Mutating a nanobody against a Paenibacillus carrier domain

An isoleucine on a helix of the target, surrounded by residues from both the framework and the loops of a nanobody, was the landmark of this site. The target was a carrier domain-containing protein from Paenibacillus. Every structure and every effect on binding described here came from computation rather than measurement.

Target sequence: MNKFELVQSIISKIMNVPVEKVTLESVKSDFEHWDSLNQLNLVMELEAIFNVSIPIDEIANIDSVESILHILNSIHN

Starting nanobody: QLQLVESGGGLVQAGGSMRLSCAASRNISSYILGWHRQAPGKQRELVAKISSGGTNYADSVKGRFTISRDNTKNTVYLQMNSLKVEDTAVYYCAAYNPEIDEIYWGQGTQVTVSS

This is the structural model for those sequences.
């Protein structure tokens, strides 16, 4: 699966929504369950699946599918 | 409004150990907490972080560094063992509050590892 499809699956699982509701345009406010606890769960799952360590100041920038993909691309170079 | 004050840095010989502390001015139990470092001429990098979900470490420090916290003292620690010259940097405490989407930084503490 490509990066988007992996991120899509992670958000679907954590936010408890159908995978097709997660799009490239999706933002934090689109999801009822994207609260502070699930922000933490999202970071942990992203780190596990992509085998990365996300800097704390980059966690503050996670607010959308686009922001997640940007962060993942910058860490992988 | 959250203030973070690092302490415990200084000069240490390679192979030695050092413990950094970061005292927070208020309750931090719900925060993502951690340590970043910046060596001369390099970008700031994550060292370790801790949250209610566990800990995470940069590959360069795994097995040598341990992050921990004492919520009763609002304090985060970094135990650094088997120090290398490459660990020489300014170490910054960071805290992220996911409820209000805010990040806070300490002023930093210098760690210098001599050969």
């Amino acid at each position: 699966m490509n990066k988007f499809e992996l991120v899509q699956s992670i958000i679907s699982k954590i936010m408890n929504v159908p995978v097709e509701k997660v799009t490239l345009e999706s933002v934090k406010s689109d999801f009822e369950h994207w609260d502070s606890l699930n922000q933490l769960n999202l970071v942990m799952e992203l780190e596990a699946i992509f085998n990365v360590s996300i800097p704390i100041d980059e966690i503050a920038n996670i607010d959308s599918v686009e922001s997640i993909l940007h962060i993942l691309n910058s860490i992988h170079n | 409004q959250l203030q973070l004050v690092e302490s415990g840095g200084g000069l240490v010989q390679a192979g030695g150990s050092m413990r950094l502390s970061c005292a927070a001015s208020r309750n931090i139990s719900s925060y993502i907490l951690g340590w970043h470092r910046q060596a001369p001429g390099k970008q700031r990098e994550l060292v370790a972080k801790i949250s209610s979900g566990g800990t995470n470490y940069a590959d360069s420090v795994k097995g040598r560094f341990t992050i921990s916290r004492d919520n009763t003292k609002n304090t985060v620690y970094l135990q650094m063992n088997s120090l290398k010259v490459e660990d020489t940097a300014v170490y910054y405490c960071a805290a992220y509050n996911p409820e209000i989407d805010e990040i806070y930084w300490g002023q930093g503490t210098q760690v210098t590892v001599s050969s």

That isoleucine, target I56, lay against binder H36, K49, A94 and I103. Nearby, target L40 and I59 offered more hydrophobic surface, while target E47 and D57 formed salt bridges with binder K49 and R44, respectively. Each mutant was compared with its parent, the best design up to that point. All mutations were in the binder, which is numbered sequentially rather than by an antibody scheme.

1. G34→V and S52→W together were predicted to be very harmful. In the parent, G34 in CDR1 grazed target I56, and S52 in CDR2 grazed target L40. The mutant could not be placed reliably on the target, perhaps because one or both positions lacked room for a larger side chain.

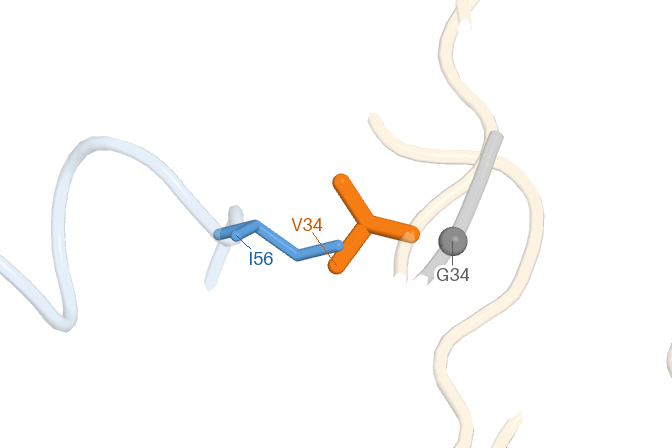
G34→V overlaid on the parent's pose beside target I56, with the old residue in gray, the new one in orange and target residues in blue. The close-ups each come from a single predicted structure, whose polar contacts are dashed; the text goes by what most predictions agree on, which may be fewer bonds.

2. The predicted effect of G34→S with G53→L was strongly negative. The two glycines had made only faint contact, G34 with target I56 and G53, in CDR2, with target L40 and M44. No dependable complex emerged. Glycine permits tight packing and unusual backbone angles, and either could have been lost.

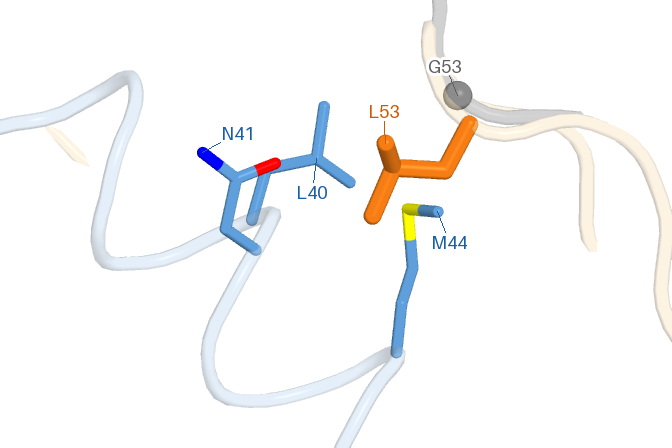
G53→L overlaid on the parent's pose, near target L40, N41 and M44.

3. Combining L33→I, S51→A and D101→L was predicted to be highly harmful. S51 had rested against target L40, while L33 in CDR1 and D101 in CDR3 only brushed target I56 and A60, respectively. The mutant lost a hydroxyl and a charge, but its binding mode was too uncertain to show what mattered.

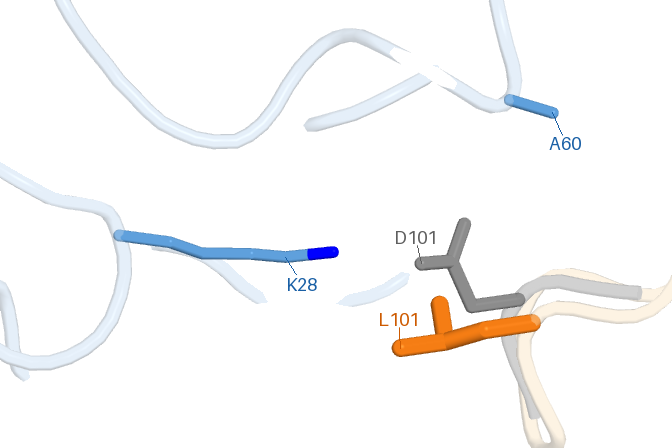
D101→L overlaid on the parent's pose, near target K28 and A60.

4. S51→D, G53→D and P98→Y had a large negative predicted effect. The first two put acids beside target L40, where shielding a charge from water would probably be costly. The third put a bulky ring where P98 in CDR3 had met target S36 and Q39. No reliable pose was available to check either explanation.

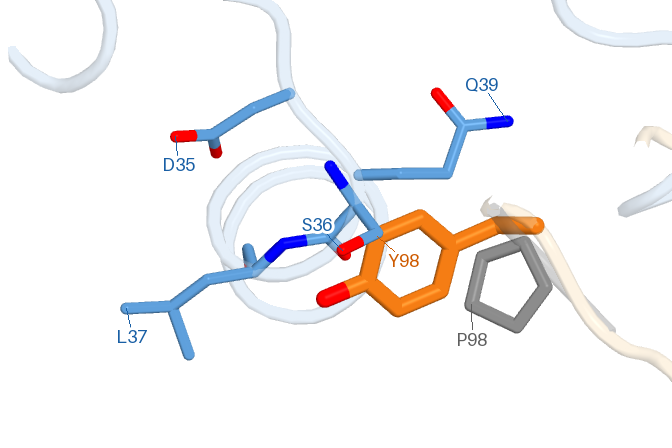
P98→Y overlaid on the parent's pose, near target S36 and Q39.

5. A mutant carrying L33→H and G34→A was predicted to be very harmful to binding. Both original residues lay at the fringe of target I56, and the mutant found no convincing fit. Such light contacts hardly explained the loss, which may instead have reflected disturbed packing within the nanobody.

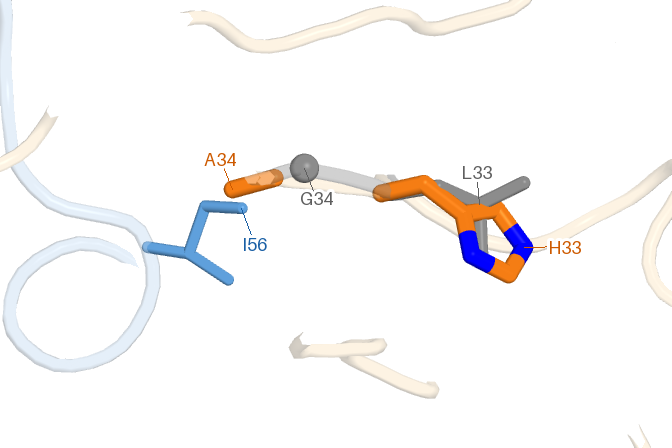
L33→H and G34→A overlaid on the parent's pose, beside target I56.

6. For K49→Y, Y57→H and E99→T, the predicted effect was sharply negative. K49 in CDR2 had paired with target E47, hydrogen-bonded to the backbone of target I54, and leaned on target I56 and I59. The backbone of binder Y57 had bonded to target S53, and E99 had touched target S36. Losing the lysine's charge was a plausible cause, although the mutant had three changes and no trustworthy pose.

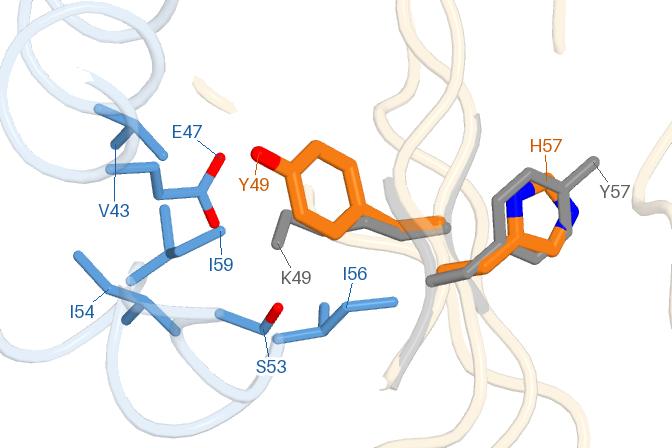
K49→Y and Y57→H overlaid on the parent's pose, near target E47, S53, I54 and I56.

7. L33→W, Y57→R and D101→E were jointly predicted to be severely harmful. The parent's contacts here were modest: a hydrogen bond from the Y57 backbone to target S53, and glancing touches on target I56 and A60. The mutant's placement was uncertain, and these contacts offered no clear reason.

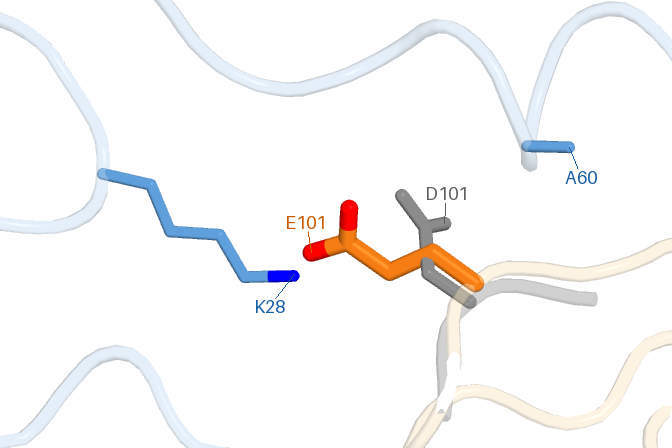
D101→E overlaid on the parent's pose, near target K28 and A60.

8. N56→R with I103→T was predicted to be helpful. N56 in CDR2 had hydrogen-bonded to target E47 and S53. The longer arginine lay along both, kept a bond to S53 and reached the backbone of target V52, and its positive charge probably suited the acidic E47. In CDR3, T103 kept the contact with target D57 but gave up target I56. Elsewhere, binder Y96 and P98 gained contact with target L40, and D101 with target A60, while binder K49, Y57 and P98 lost their links to target I59, S53 and S36, respectively. This mutant became the parent, with neither mutation tested alone.

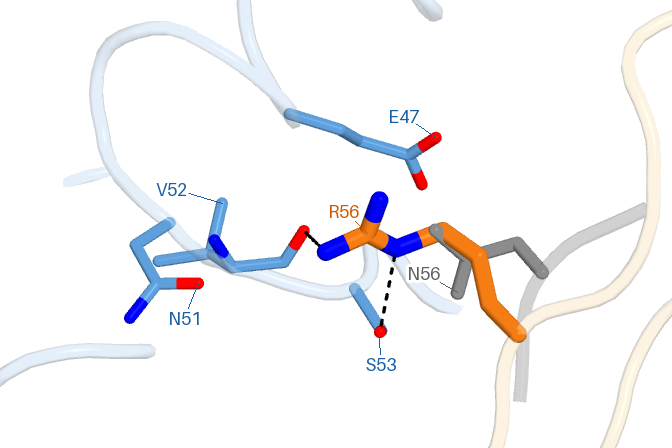
N56→R with target E47, N51, V52 and S53.

9. The predicted effect of L33→D, G34→Y and E99→I was strongly negative. L33 and G34 had only skimmed target I56, as E99 had target S36, and the mutant had no well-defined pose. A charge and a large ring at the base of CDR1 may have disrupted the nanobody's own structure.

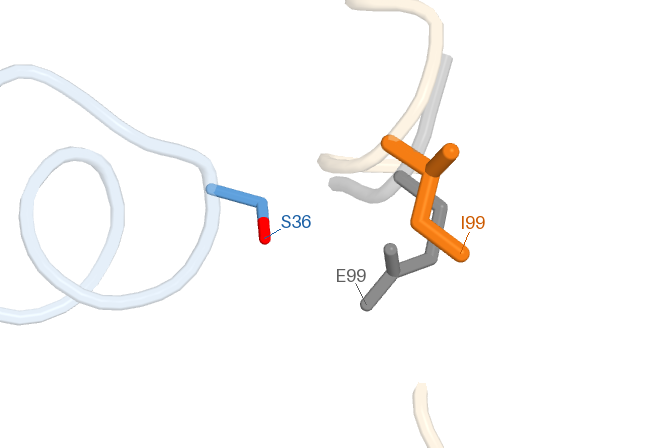
E99→I overlaid on the parent's pose, beside target S36.

10. Together, G34→L, G53→A and D101→N were predicted to be very harmful. In this parent, D101 formed a salt bridge with target K28 and rested on target A60. Asparagine has a similar shape but lacks the charge. That loss could explain the absence of a reliable complex, but so could replacing the glycines near target I56 and M44.

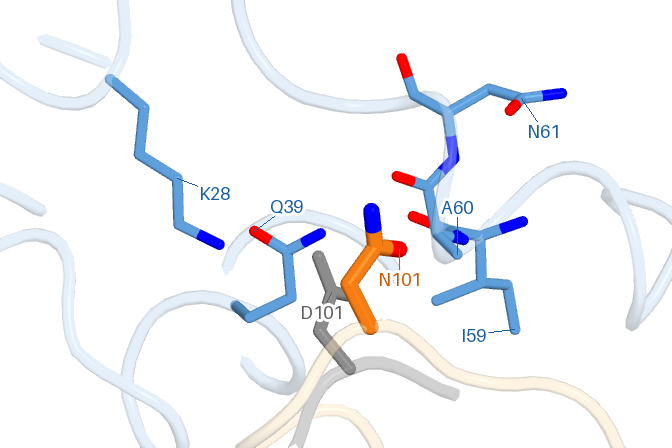
D101→N overlaid on the parent's pose, near target K28, A60 and N61.

11. Three CDR3 mutations, A95→L, Y96→I and T103→K, had a large negative predicted effect. Y96 had spanned target L40, I59 and A60, a stretch that isoleucine probably could not cover. T103 had touched target D57, and A95 had scarcely reached target I56. Although lysine might in principle pair with D57, no credible pose resulted.

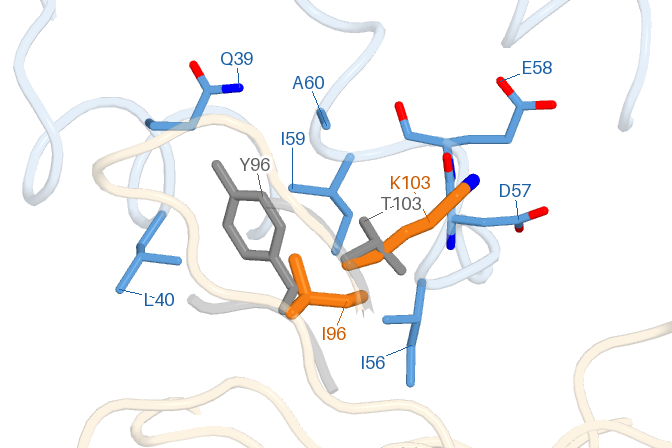
Y96→I and T103→K overlaid on the parent's pose, near target L40, D57, I59 and A60.

12. G53→E, Y96→F and P98→S were predicted to be highly harmful as a set. Phenylalanine retained the ring that had covered target L40, I59 and A60, but not its hydroxyl. The other mutations brought a charge near target M44 and a polar group where P98 had met target L40. Polarity may have suited that hydrophobic patch poorly, though the mutant could not be positioned with confidence.

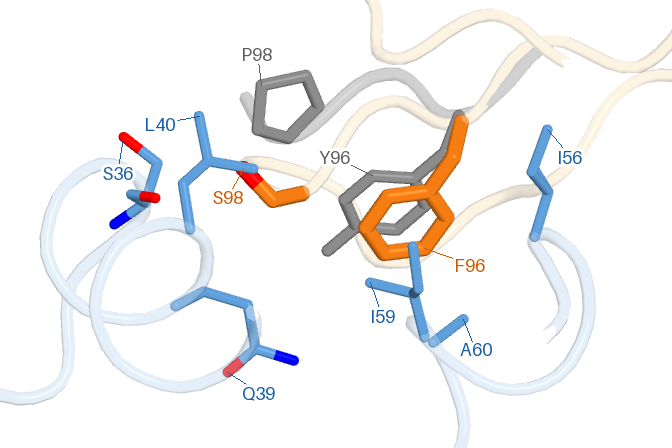
Y96→F and P98→S overlaid on the parent's pose, near target S36, L40, I59 and A60.

13. With A94→K, P98→W and E99→Q, the predicted effect was severely negative. A94 and P98 had sat against target I56 and L40, but the mutant was modelled in a different pose. K94 paired with target E66, and W98 lay among target N2, K3, F4, L24 and L69, with its backbone bonded to target N73, which Q99 grazed. A long, charged side chain facing I56 may have displaced the binder, and the new contacts did not compensate.

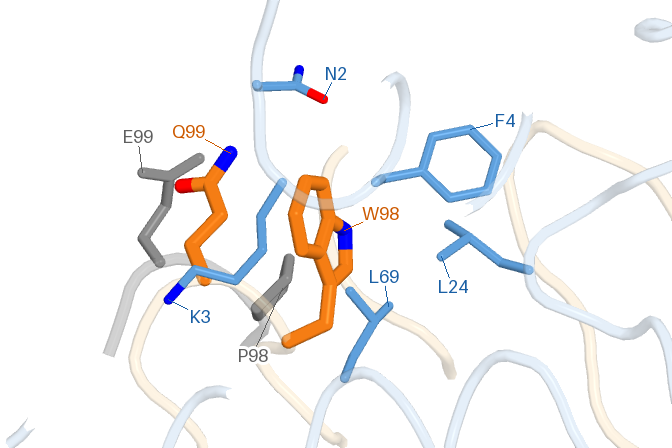
P98→W and E99→Q near target N2, K3, F4, L24 and L69, with the parent overlaid on the new pose.

14. The combination of G53→W, A94→V and N97→D had a positive predicted effect. Where glycine had hardly reached target M44, W53 lay against both M44 and target L40, plausibly burying more hydrophobic surface. V94 kept a nonpolar contact with target I56, and position 97 made no consistent contact before or after. Binder H36 gained contact with target D57, while R56 lost its hydrogen bond to target S53. All three mutations passed into the new parent, their separate contributions unknown.

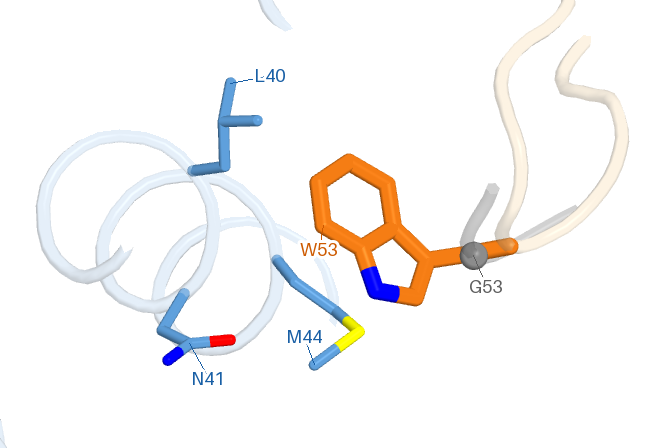
G53→W with target L40, N41 and M44.

15. The reversions W53→G, R56→N and V94→A were predicted to be harmful. Glycine gave up the packing against target L40 and M44. Asparagine bonded to target S53 but lacked the arginine's salt bridge to target E47 and its bond to the backbone of target V52. A94 still met target I56. Binder E99 gained a hydrogen bond to target S36, but H36 lost target D57, and D101 lost its bridge to target K28. The result supported W53, R56 and V94 as a group.

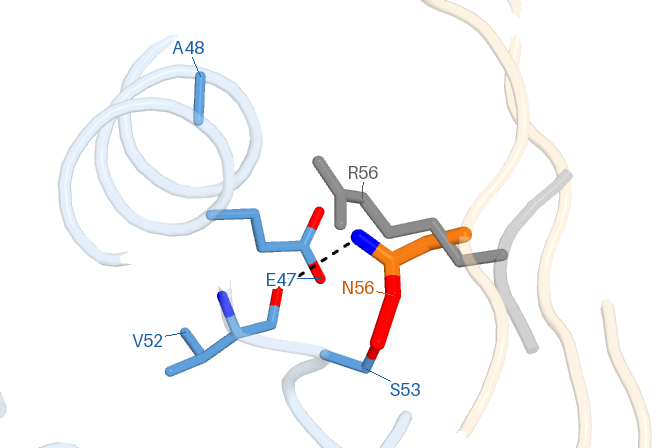
R56→N with target E47, A48, V52 and S53.

16. Pairing W53→G with R56→L was predicted to be very harmful. The tryptophan's packing was lost again. Leucine still lay against target E47 and S53, but could neither form the salt bridge nor bond to target V52. The larger loss than in mutant 15 suggested that position 56 needed a polar tip, although those mutants also differed at position 94.

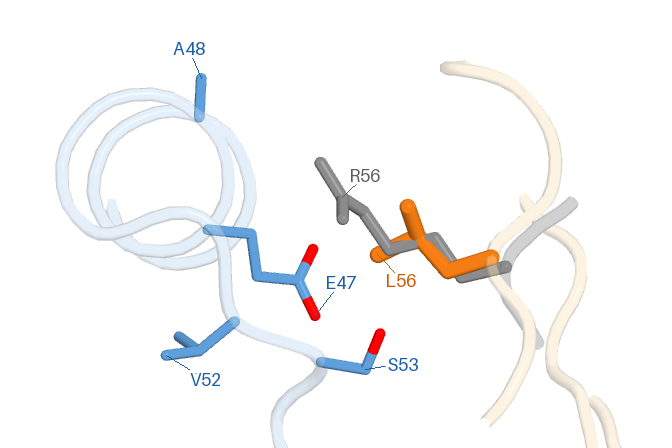
R56→L with target E47, A48, V52 and S53.

17. R56→L, D101→L and T103→W gave a strongly negative predicted effect. They removed the partners of target E47 and K28 and put a large ring where threonine had met target D57. No reliable pose remained, possibly because hydrophobic side chains were poor neighbours for these charged residues.

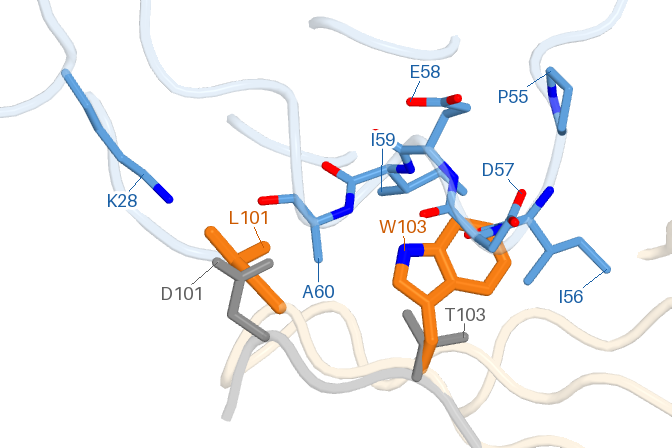
D101→L and T103→W overlaid on the parent's pose, near target K28, D57 and A60.

18. W53→M with T103→N was predicted to be severely harmful. Flexible methionine may have been a poor substitute for the broad ring on target L40 and M44, or asparagine may have fitted less well than threonine beside target D57. The modelled complex was too uncertain to distinguish these possibilities.

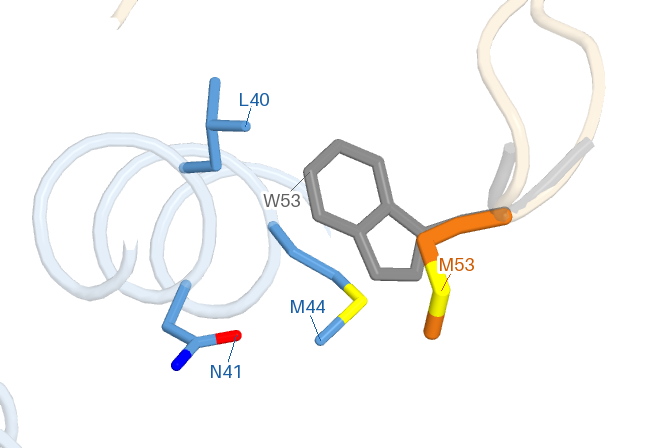
W53→M overlaid on the parent's pose, near target L40, N41 and M44.

19. For S51→A with P98→A, the predicted effect was positive. Position 51 made no lasting contact in either parent or mutant. A98 kept the proline's contact with target L40 and added target S36, perhaps because the loop could settle differently without the proline ring. Binder R56 also gained packing against target V52 and a hydrogen bond to the backbone of target E47. Both mutations were kept, and neither could be credited alone.

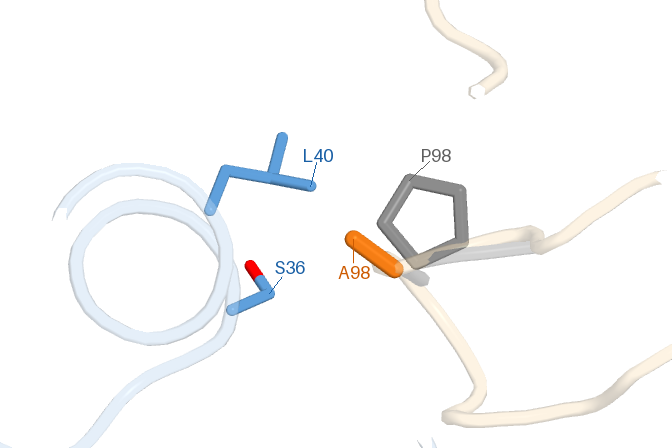
P98→A with target S36 and L40.

Mutant 19 was the best design overall. It carried S51→A, G53→W, N56→R, A94→V, N97→D, P98→A and I103→T, had a confidently modelled interface, and was predicted to bind far better than the starting nanobody.

Final sequence: QLQLVESGGGLVQAGGSMRLSCAASRNISSYILGWHRQAPGKQRELVAKIASWGTRYADSVKGRFTISRDNTKNTVYLQMNSLKVEDTAVYYCVAYDAEIDETYWGQGTQVTVSS

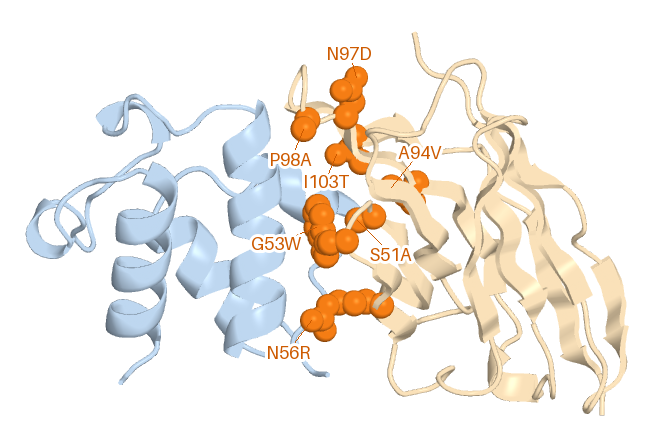
The final complex, with the target in pale blue, the binder in pale orange and the side chains that differ from the start as orange spheres.

The predictions favored a binder that covered the target's hydrophobic centre and matched the charges around it. Target I56 was enclosed by binder H36, L46, K49 and a compact nonpolar residue at 94. The patch around target L40, M44 and I59 took aromatic rings at binder positions 53 and 96, supported by I32 and a small alanine at 98. Binder K49 and R56 supplied positive charge for target E47 and hydrogen bonds for the nearby backbone. Binder D101 paired with target K28, and R44 with target D57, which binder T103 and W105 also touched.

Because mutations always came in groups, the cautions are inferences. The predictions disfavored mutants that replaced binder L33, G34 or Y96, removed the charges at 49, 56 or 101, put acids at 53 or lysine at 94, or added large rings at 98 or 103. Hydrophobicity alone was no guarantee at position 53, where tryptophan was the only replacement for glycine found in a favored design.